Q: The target is a DUF3127 domain-containing protein from Elizabethkingia: MELRGILLNKSEVKTFESGFSIQEFYLDCKRFNPNTGEPIENVLKFQTSRSVVLDTLSGLSKGQNVIVSFNPQGRVYDKKDGTGKGHAQNLDAWKIEIIQNNNTSGDHVGIDEDPDLPF

The starting binder is a nanobody, numbered sequentially along its chain: QVKLEESGGGLVQAGGSLRLSCAASERLDDNYLMAWFRQAPGAEREFVAVIKLEDGSTYYADSVKGRFTISRDNAKVTVYLQMNNLKREDTAVYFCAVLIFPTGFEDDEGYHYWGQGTQVTVSS

Predicted structure:
């Protein structure tokens, strides 16, 4: 799956003893209502352990426009309190492309105000 | 329903050692992570260590690096925390937990299964 978004923030890279590394990041994937033109909030959290994506993220700055390629992952699990099933989900990024505005004077679509994020 | 049961807590003198165990009621998926958290009186619960069940790879909080060792058995139903050179600041209730996806592994709010905790008290 692919989504276009603006980088809001990225976590520190966490590296296990084996060299397995994980990083999280938030994208503003804001969309617009086709009937009213009003913005539809869509802030998504992604994670990655792919070295190529980690390398791309290391060079990315807040406000840059990207295309993320990812796999949604989900599992149903038994809740500890015995009240039924829970659900766990993440967005596993495997590619990031920086969008270059070749038909414009280097303008980009940015966010003037940031949402309040956990990191 | 997965149940986690911690054991091995107790009273130990500073500089001493303890080994904690966490037994799962059933074999867990190889893709899961198992972790230890701790909570001192009046403090927030904090990350201690995590192990990937698939390959045994580990990650440690800076405060315990070099002193604590997390490990697992080959059946992947028990996780251990070997705690060496214990300090007074290691006094806490220690919790075992399971995480289905590796994202946010230092954040206790992301964990799906929790044990009841075992008390560790380090005296001078």
């Amino acid at each position: 799956m692919e989504l276009r978004g603006i980088l809001l923030n990225k976590s520190e890279v966490k590296t296990f003893e084996s060299g397995f590394s994980i990083q999280e990041f938030y994208l503003d994937c804001k969309r617009f209502n086709p009937n009213t033109g009003e913005p539809i909030e869509n802030v998504l959290k992604f994670q990655t352990s792919r070295s190529v994506v980690l390398d791309t993220l290391s060079g990315l700055s807040k406000g840059q426009n990207v295309i993320v390629s990812f796999n949604p992952q989900g599992r149903v699990y038994d809740k500890k309190d015995g009240t039924g099933k829970g659900h766990a989900q993440n967005l596993d990024a495997w590619k990031i492309e920086i969008i270059q505005n070749n038909n414009t004077s280097g303008d980009h679509v940015g966010i003037d105000e940031d949402p309040d994020l956990p990191f | 329903q997965v149940k986690l049961e911690e054991s091995g807590g107790g009273l130990v003198q500073a500089g001493g050692s303890l080994r904690l165990s966490c037994a799962a009621s059933e074999r867990l998926d190889d893709n899961y992570l198992m972790a230890w958290f701790r909570q001192a009186p009046g403090a927030e619960r904090e990350f201690v260590a995590v192990i990937k069940l698939e390959d045994g790879s580990t990650y440690y909080a800076d405060s315990v690096k070099g002193r604590f060792t997390i490990s697992r058995d080959n059946a992947k139903v028990t996780v251990y925390l070997q705690m060496n050179n214990l300090k007074r600041e290691d006094t806490a209730v220690y919790f075992c937990a399971v995480l289905i996806f590796p994202t946010g592994f230092e954040d206790d709010e992301g964990y799906h299964y929790w044990g009841q905790g075992t008390q560790v008290t380090v005296s001078s």

How does it sit?

A: All structures and outcomes here are model predictions, so experiments might show something different. The nanobody lies across the target's strands, with CDR2 gathered around target Phe16 and CDR1 meeting target Arg75. In CDR3, Phe101 rests between target Gln73–Arg75 and Ala88–Asn90, while Phe105 covers target Lys14, Phe16 and Ile22.

Q: What does the binder mutation Tyr59Ile do in CDR2?

A: It is predicted to bind far worse. Tyr59 lies against target Lys14, Thr15 and Phe16, a surface isoleucine may be too small to cover. The mutant cannot be placed reliably, so its contacts are unknown.

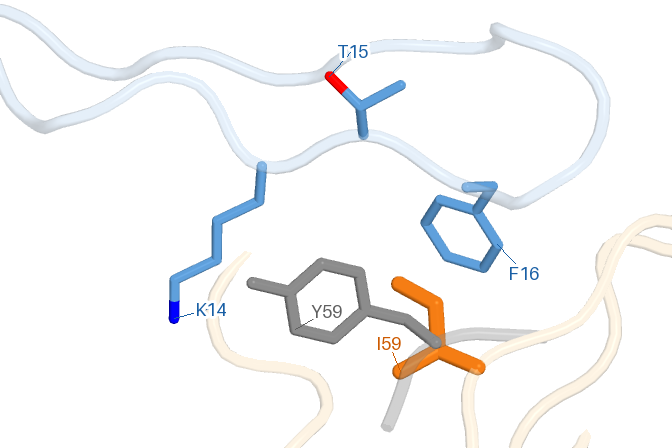
Tyr59Ile, with the old side chain gray, the new one orange, and target Lys14, Thr15 and Phe16 blue. Each close-up shows one of several predicted models, with close polar atoms joined by dashes; the text counts only contacts that most of the models share.

Q: What about Ile100Phe with Thr103Ser in CDR3?

A: The pair is predicted to improve binding, making this mutant the parent sequence. Phe100 keeps contact with target Arg75 and Tyr77 and also reaches Ala88. Ser103 trades a hydrogen bond to target Glu24 for a backbone one to target Gln47. The ring may fill space better, but neither mutation can be credited alone.

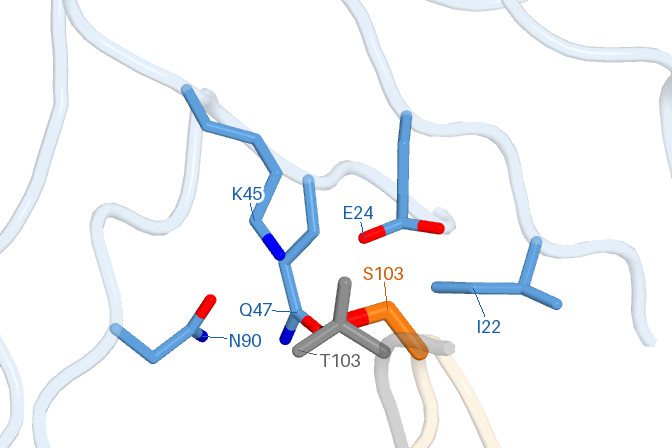
Thr103Ser near target Glu24 and Gln47.

Q: And Gly104Glu?

A: The predicted effect is negative. Glycine only grazes target Glu24. Glutamate makes a backbone hydrogen bond to it and a salt bridge to target Lys14, but brings two negative charges together, which probably outweighs those gains.

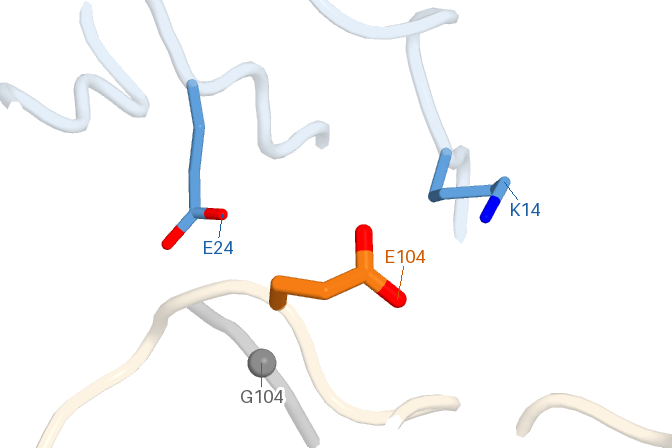
Gly104Glu beside target Lys14 and Glu24.

Q: How does Tyr59His fare?

A: It is predicted to impair binding severely. Histidine touches target Phe16 and hydrogen-bonds to the backbone of target Thr15, but loses tyrosine's packing against target Lys14 and Thr15. The larger ring seems to matter.

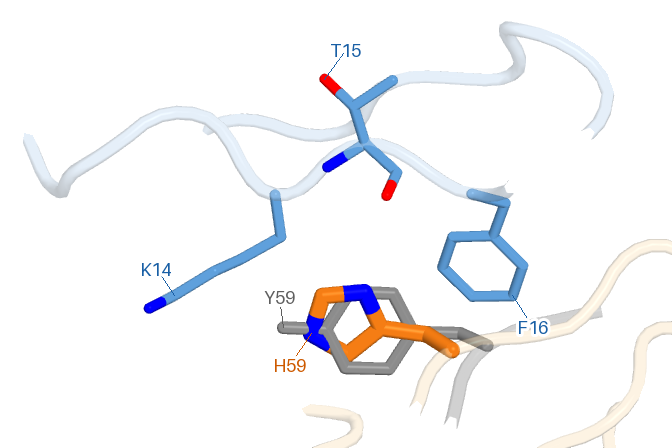
Tyr59His with target Lys14, Thr15 and Phe16.

Q: What happens with Pro102His?

A: Predicted binding hardly changes. Histidine loses proline's contact with target Gln47 but still covers target Phe20 and Ile22, and that hydrophobic contact may suffice.

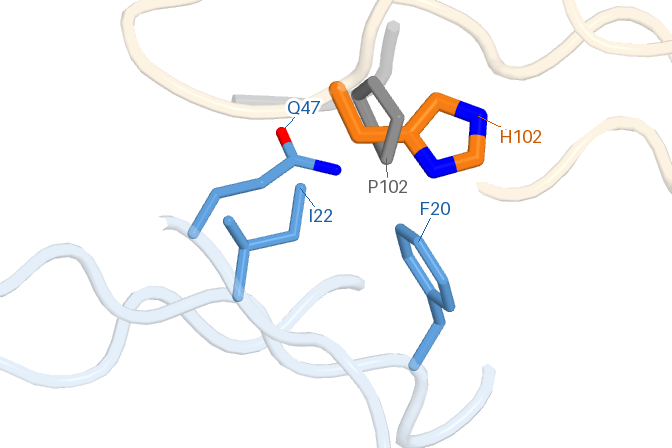
Pro102His near target Phe20, Ile22 and Gln47.

Q: And Tyr32His together with Phe101Leu?

A: This mutant is predicted to bind much worse. His32 gives up tyrosine's hydrogen bond and most of its contact with target Arg75, while the smaller Leu101 no longer reaches target Gly74. Either loss could be responsible.

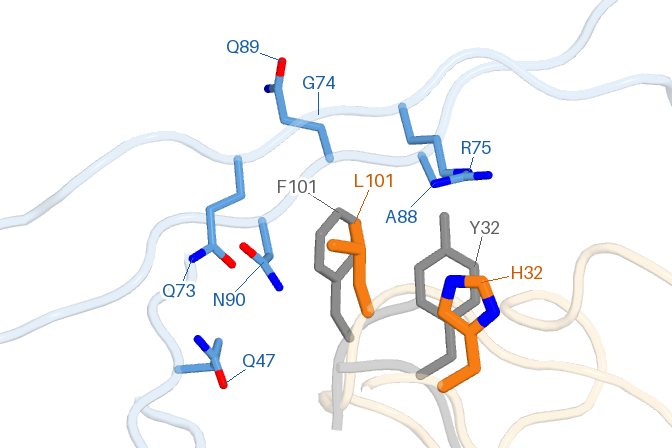
Tyr32His and Phe101Leu around target Gln73–Arg75 and Ala88–Asn90.

Q: What about Pro102Thr plus Phe105Gln?

A: The predicted effect is strongly negative. The original residues cover target Phe16, Phe20 and Ile22, a hydrophobic patch that polar replacements probably suit poorly. The mutant's placement is too uncertain to confirm this.

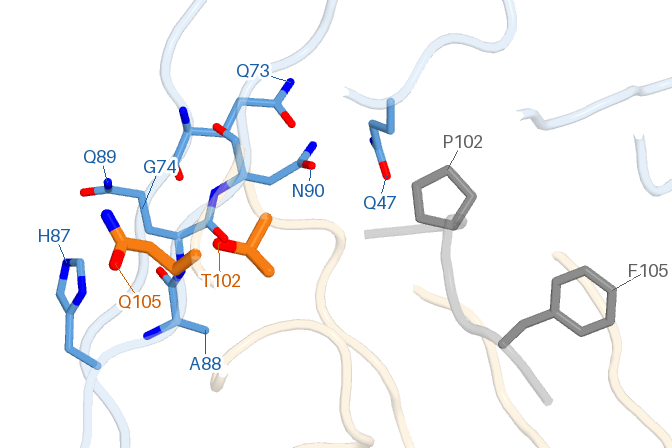
Pro102Thr and Phe105Gln laid onto the earlier design's pose, with target Gln47, Gln73 and Asn90.

Q: What do Lys52Ile and His112Ile do?

A: Together they leave predicted binding about level. Ile52 touches target Phe16 and Phe20, as lysine does. Ile112 stays against target Tyr77 but loses histidine's hydrogen bond to it and the contact with target Ala88.

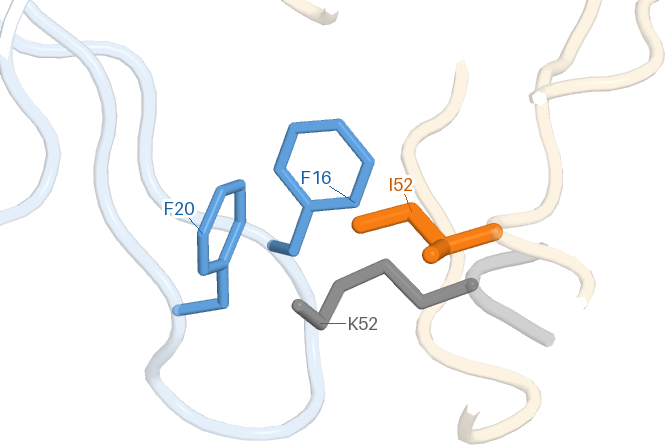
Lys52Ile beside target Phe16 and Phe20.

Q: And Phe101Met with Pro102Ser?

A: They are predicted to impair binding greatly. Two well-seated rings give way to side chains that merely brush the target around Gln47 and Asn90. Binder Phe100 also loses target Tyr77, and binder Phe105 loses target Ile22, suggesting that the wider loop is unsettled.

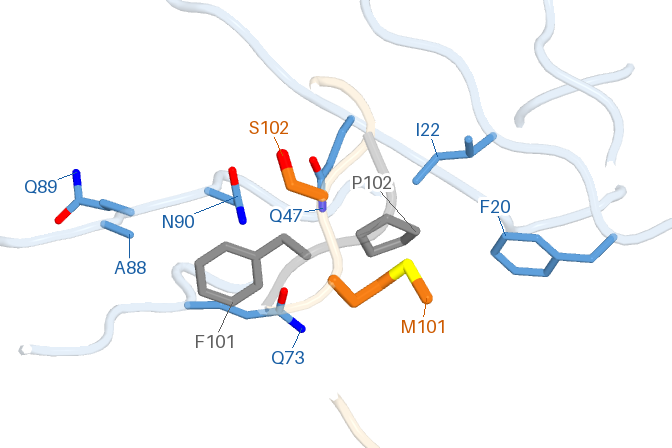
Phe101Met and Pro102Ser near target Ile22, Gln47 and Asn90.

Q: What does His112Val do?

A: It is predicted to bind better and becomes the parent sequence. Valine keeps the packing against target Tyr77, without the hydrogen bond or the target Ala88 contact. Elsewhere, binder Tyr60 meets target Glu17 and binder Ser103 hydrogen-bonds to target Glu24. The binder may settle differently, though the local contacts don't explain why this helps when the Ile112 double mutant does not.

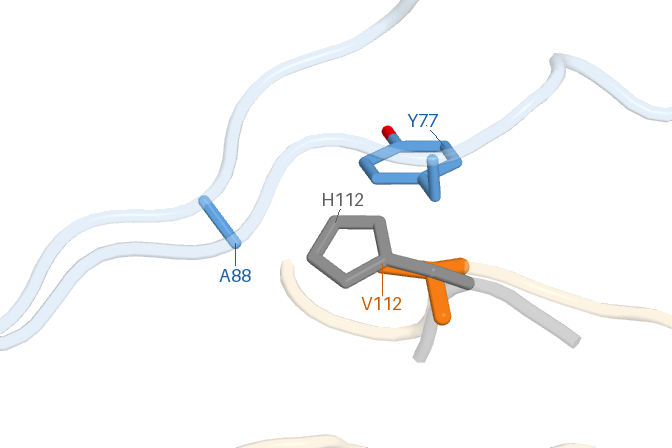
His112Val with target Tyr77 and Ala88.

Q: How about Lys52Leu?

A: The predicted effect is neutral. Leucine preserves the contacts with target Phe16 and Phe20, suggesting that lysine contributes its hydrocarbon chain more than its charge.

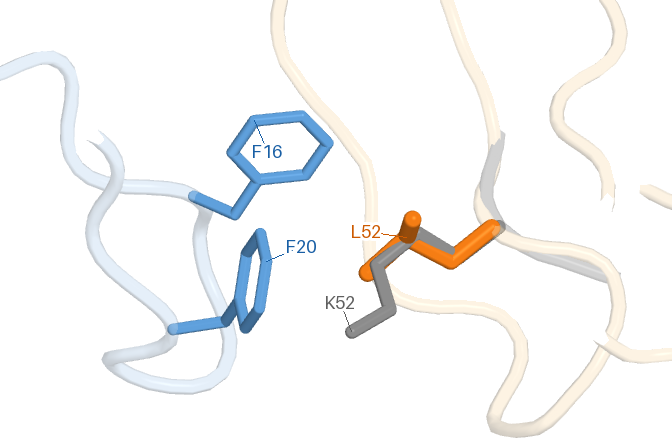
Lys52Leu beside target Phe16 and Phe20.

Q: What does Gly104Glu do in this parent sequence?

A: Here it is predicted to bind far worse. Glutamate again pairs with target Lys14 while crowding the like charge of target Glu24, and binder Ser103 loses its new hydrogen bond there. The salt bridge apparently cannot compensate.

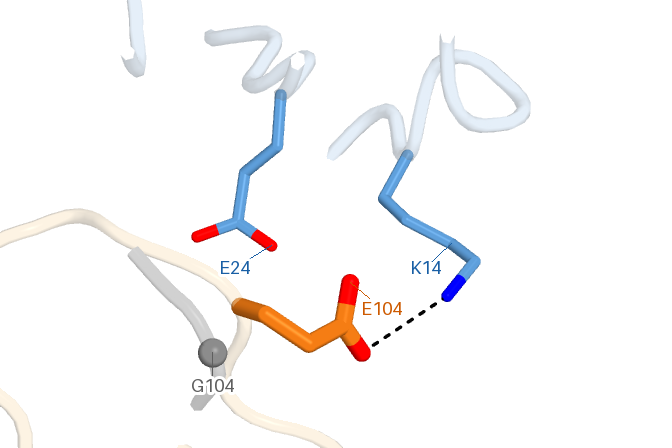
Gly104Glu with target Lys14 and Glu24.

Q: And Phe100Asp?

A: It is predicted to impair binding sharply. Aspartate forms a salt bridge with target Arg75 but abandons target Tyr77 and Ala88, and binder Tyr32 loses its hold on that arginine. Broad packing seems worth more here than a charge pair.

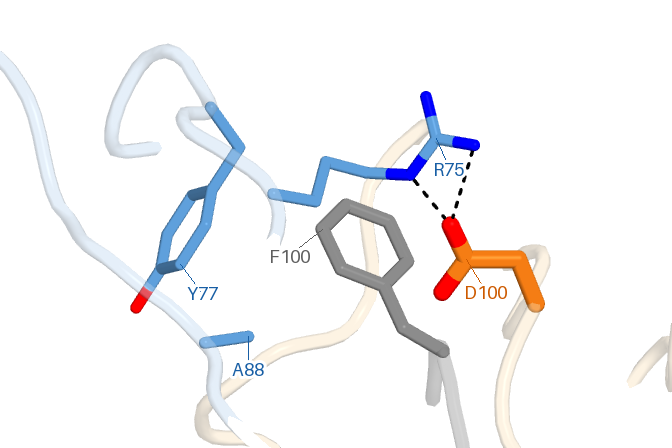
Phe100Asp near target Arg75, Tyr77 and Ala88.

Q: What about Asp29Glu in CDR1?

A: It is predicted to bind about equally well. Both acids form a salt bridge with target Arg75, so the extra length appears unimportant.

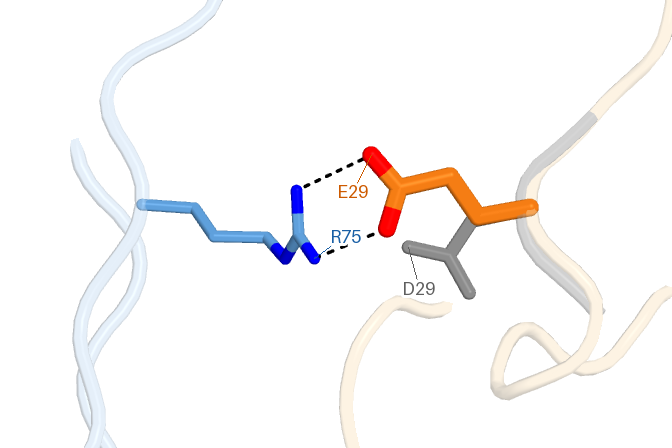
Asp29Glu beside target Arg75.

Q: How does Tyr32Asp fare?

A: The predicted effect is positive, and the mutation joins the parent sequence. A salt bridge to target Arg75 replaces tyrosine's hydrogen bond and packing. Unlike Phe100, Tyr32 has no other target partner to lose, which may be why an acid suits this position.

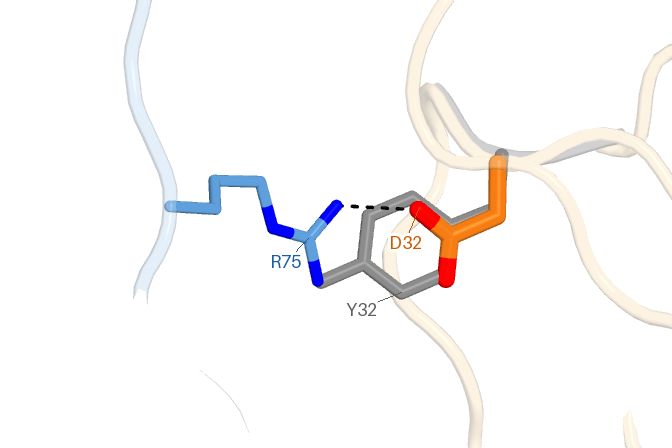
Tyr32Asp beside target Arg75.

Q: And Phe105Arg?

A: This mutant is predicted to bind much worse. Arginine forms a salt bridge with target Glu24 but leaves target Lys14, Phe16 and Ile22. Losing the ring's coverage of that patch is the likely cost.

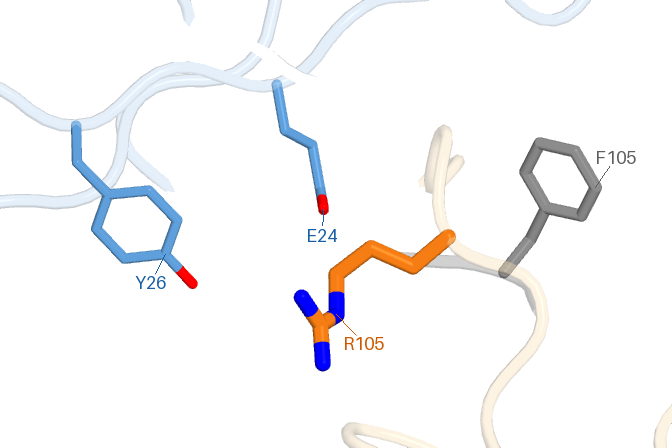
Phe105Arg near target Glu24 and Tyr26, with the old binder laid onto the new pose.

Q: What happens with Gly104Tyr and Glu106Pro?

A: They are predicted to impair binding severely. Tyr104 gains packing against target Ser11, Lys14, Ile22 and Glu24 but lacks glycine's backbone hydrogen bond to the last of these. Pro106 loses the salt bridge to target Lys14. The two effects cannot be separated.

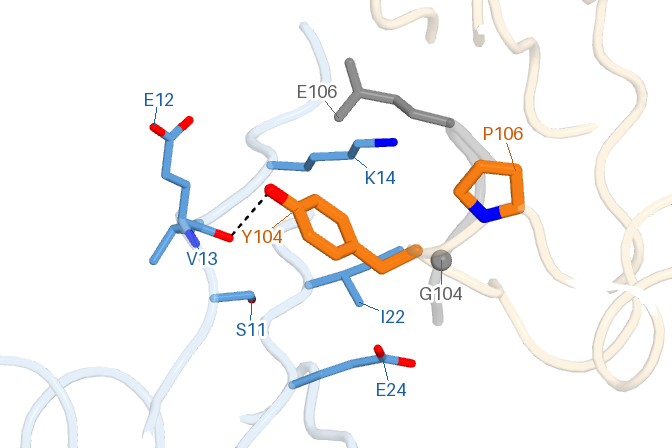
Gly104Tyr and Glu106Pro near target Ser11, Lys14, Ile22 and Glu24.

Q: Which design comes out best overall?

A: The one with Tyr32Asp, Ile100Phe, Thr103Ser and His112Val, which has a confidently modelled interface and is predicted to bind far better than the start: QVKLEESGGGLVQAGGSLRLSCAASERLDDNDLMAWFRQAPGAEREFVAVIKLEDGSTYYADSVKGRFTISRDNAKVTVYLQMNNLKREDTAVYFCAVLFFPSGFEDDEGYVYWGQGTQVTVSS

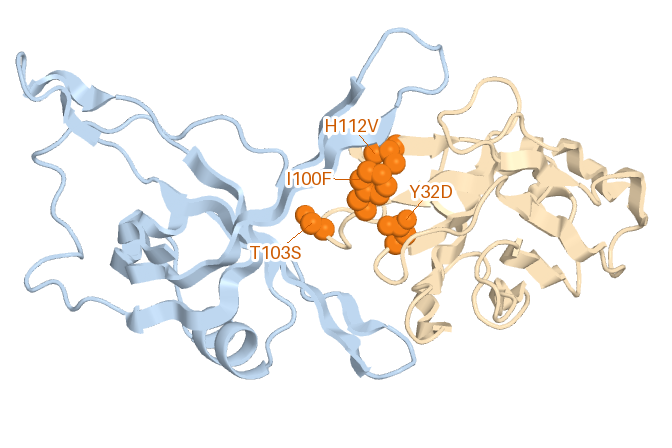
The final complex, with the target pale blue, the binder pale orange and the mutated side chains as orange spheres.

Q: What does this target want from a binder?

A: The predictions favor aromatic rings spread over its strands: binder Tyr59 and Phe105 around target Lys14 and Phe16, and binder Phe100 and Phe101 around target Arg75 and Ala88. They also favor an acid at binder position 32 facing target Arg75, and valine at 112 against target Tyr77. Binder positions 29, 52 and 102 tolerate some changes that preserve their main contacts.

They argue for keeping binder Gly104 and avoiding an acid there, next to target Glu24. They also disfavor shrinking Tyr59 or trading Phe100 or Phe105 for a salt bridge, since a new charge pair does not appear to repay the loss of a ring that covers several target residues.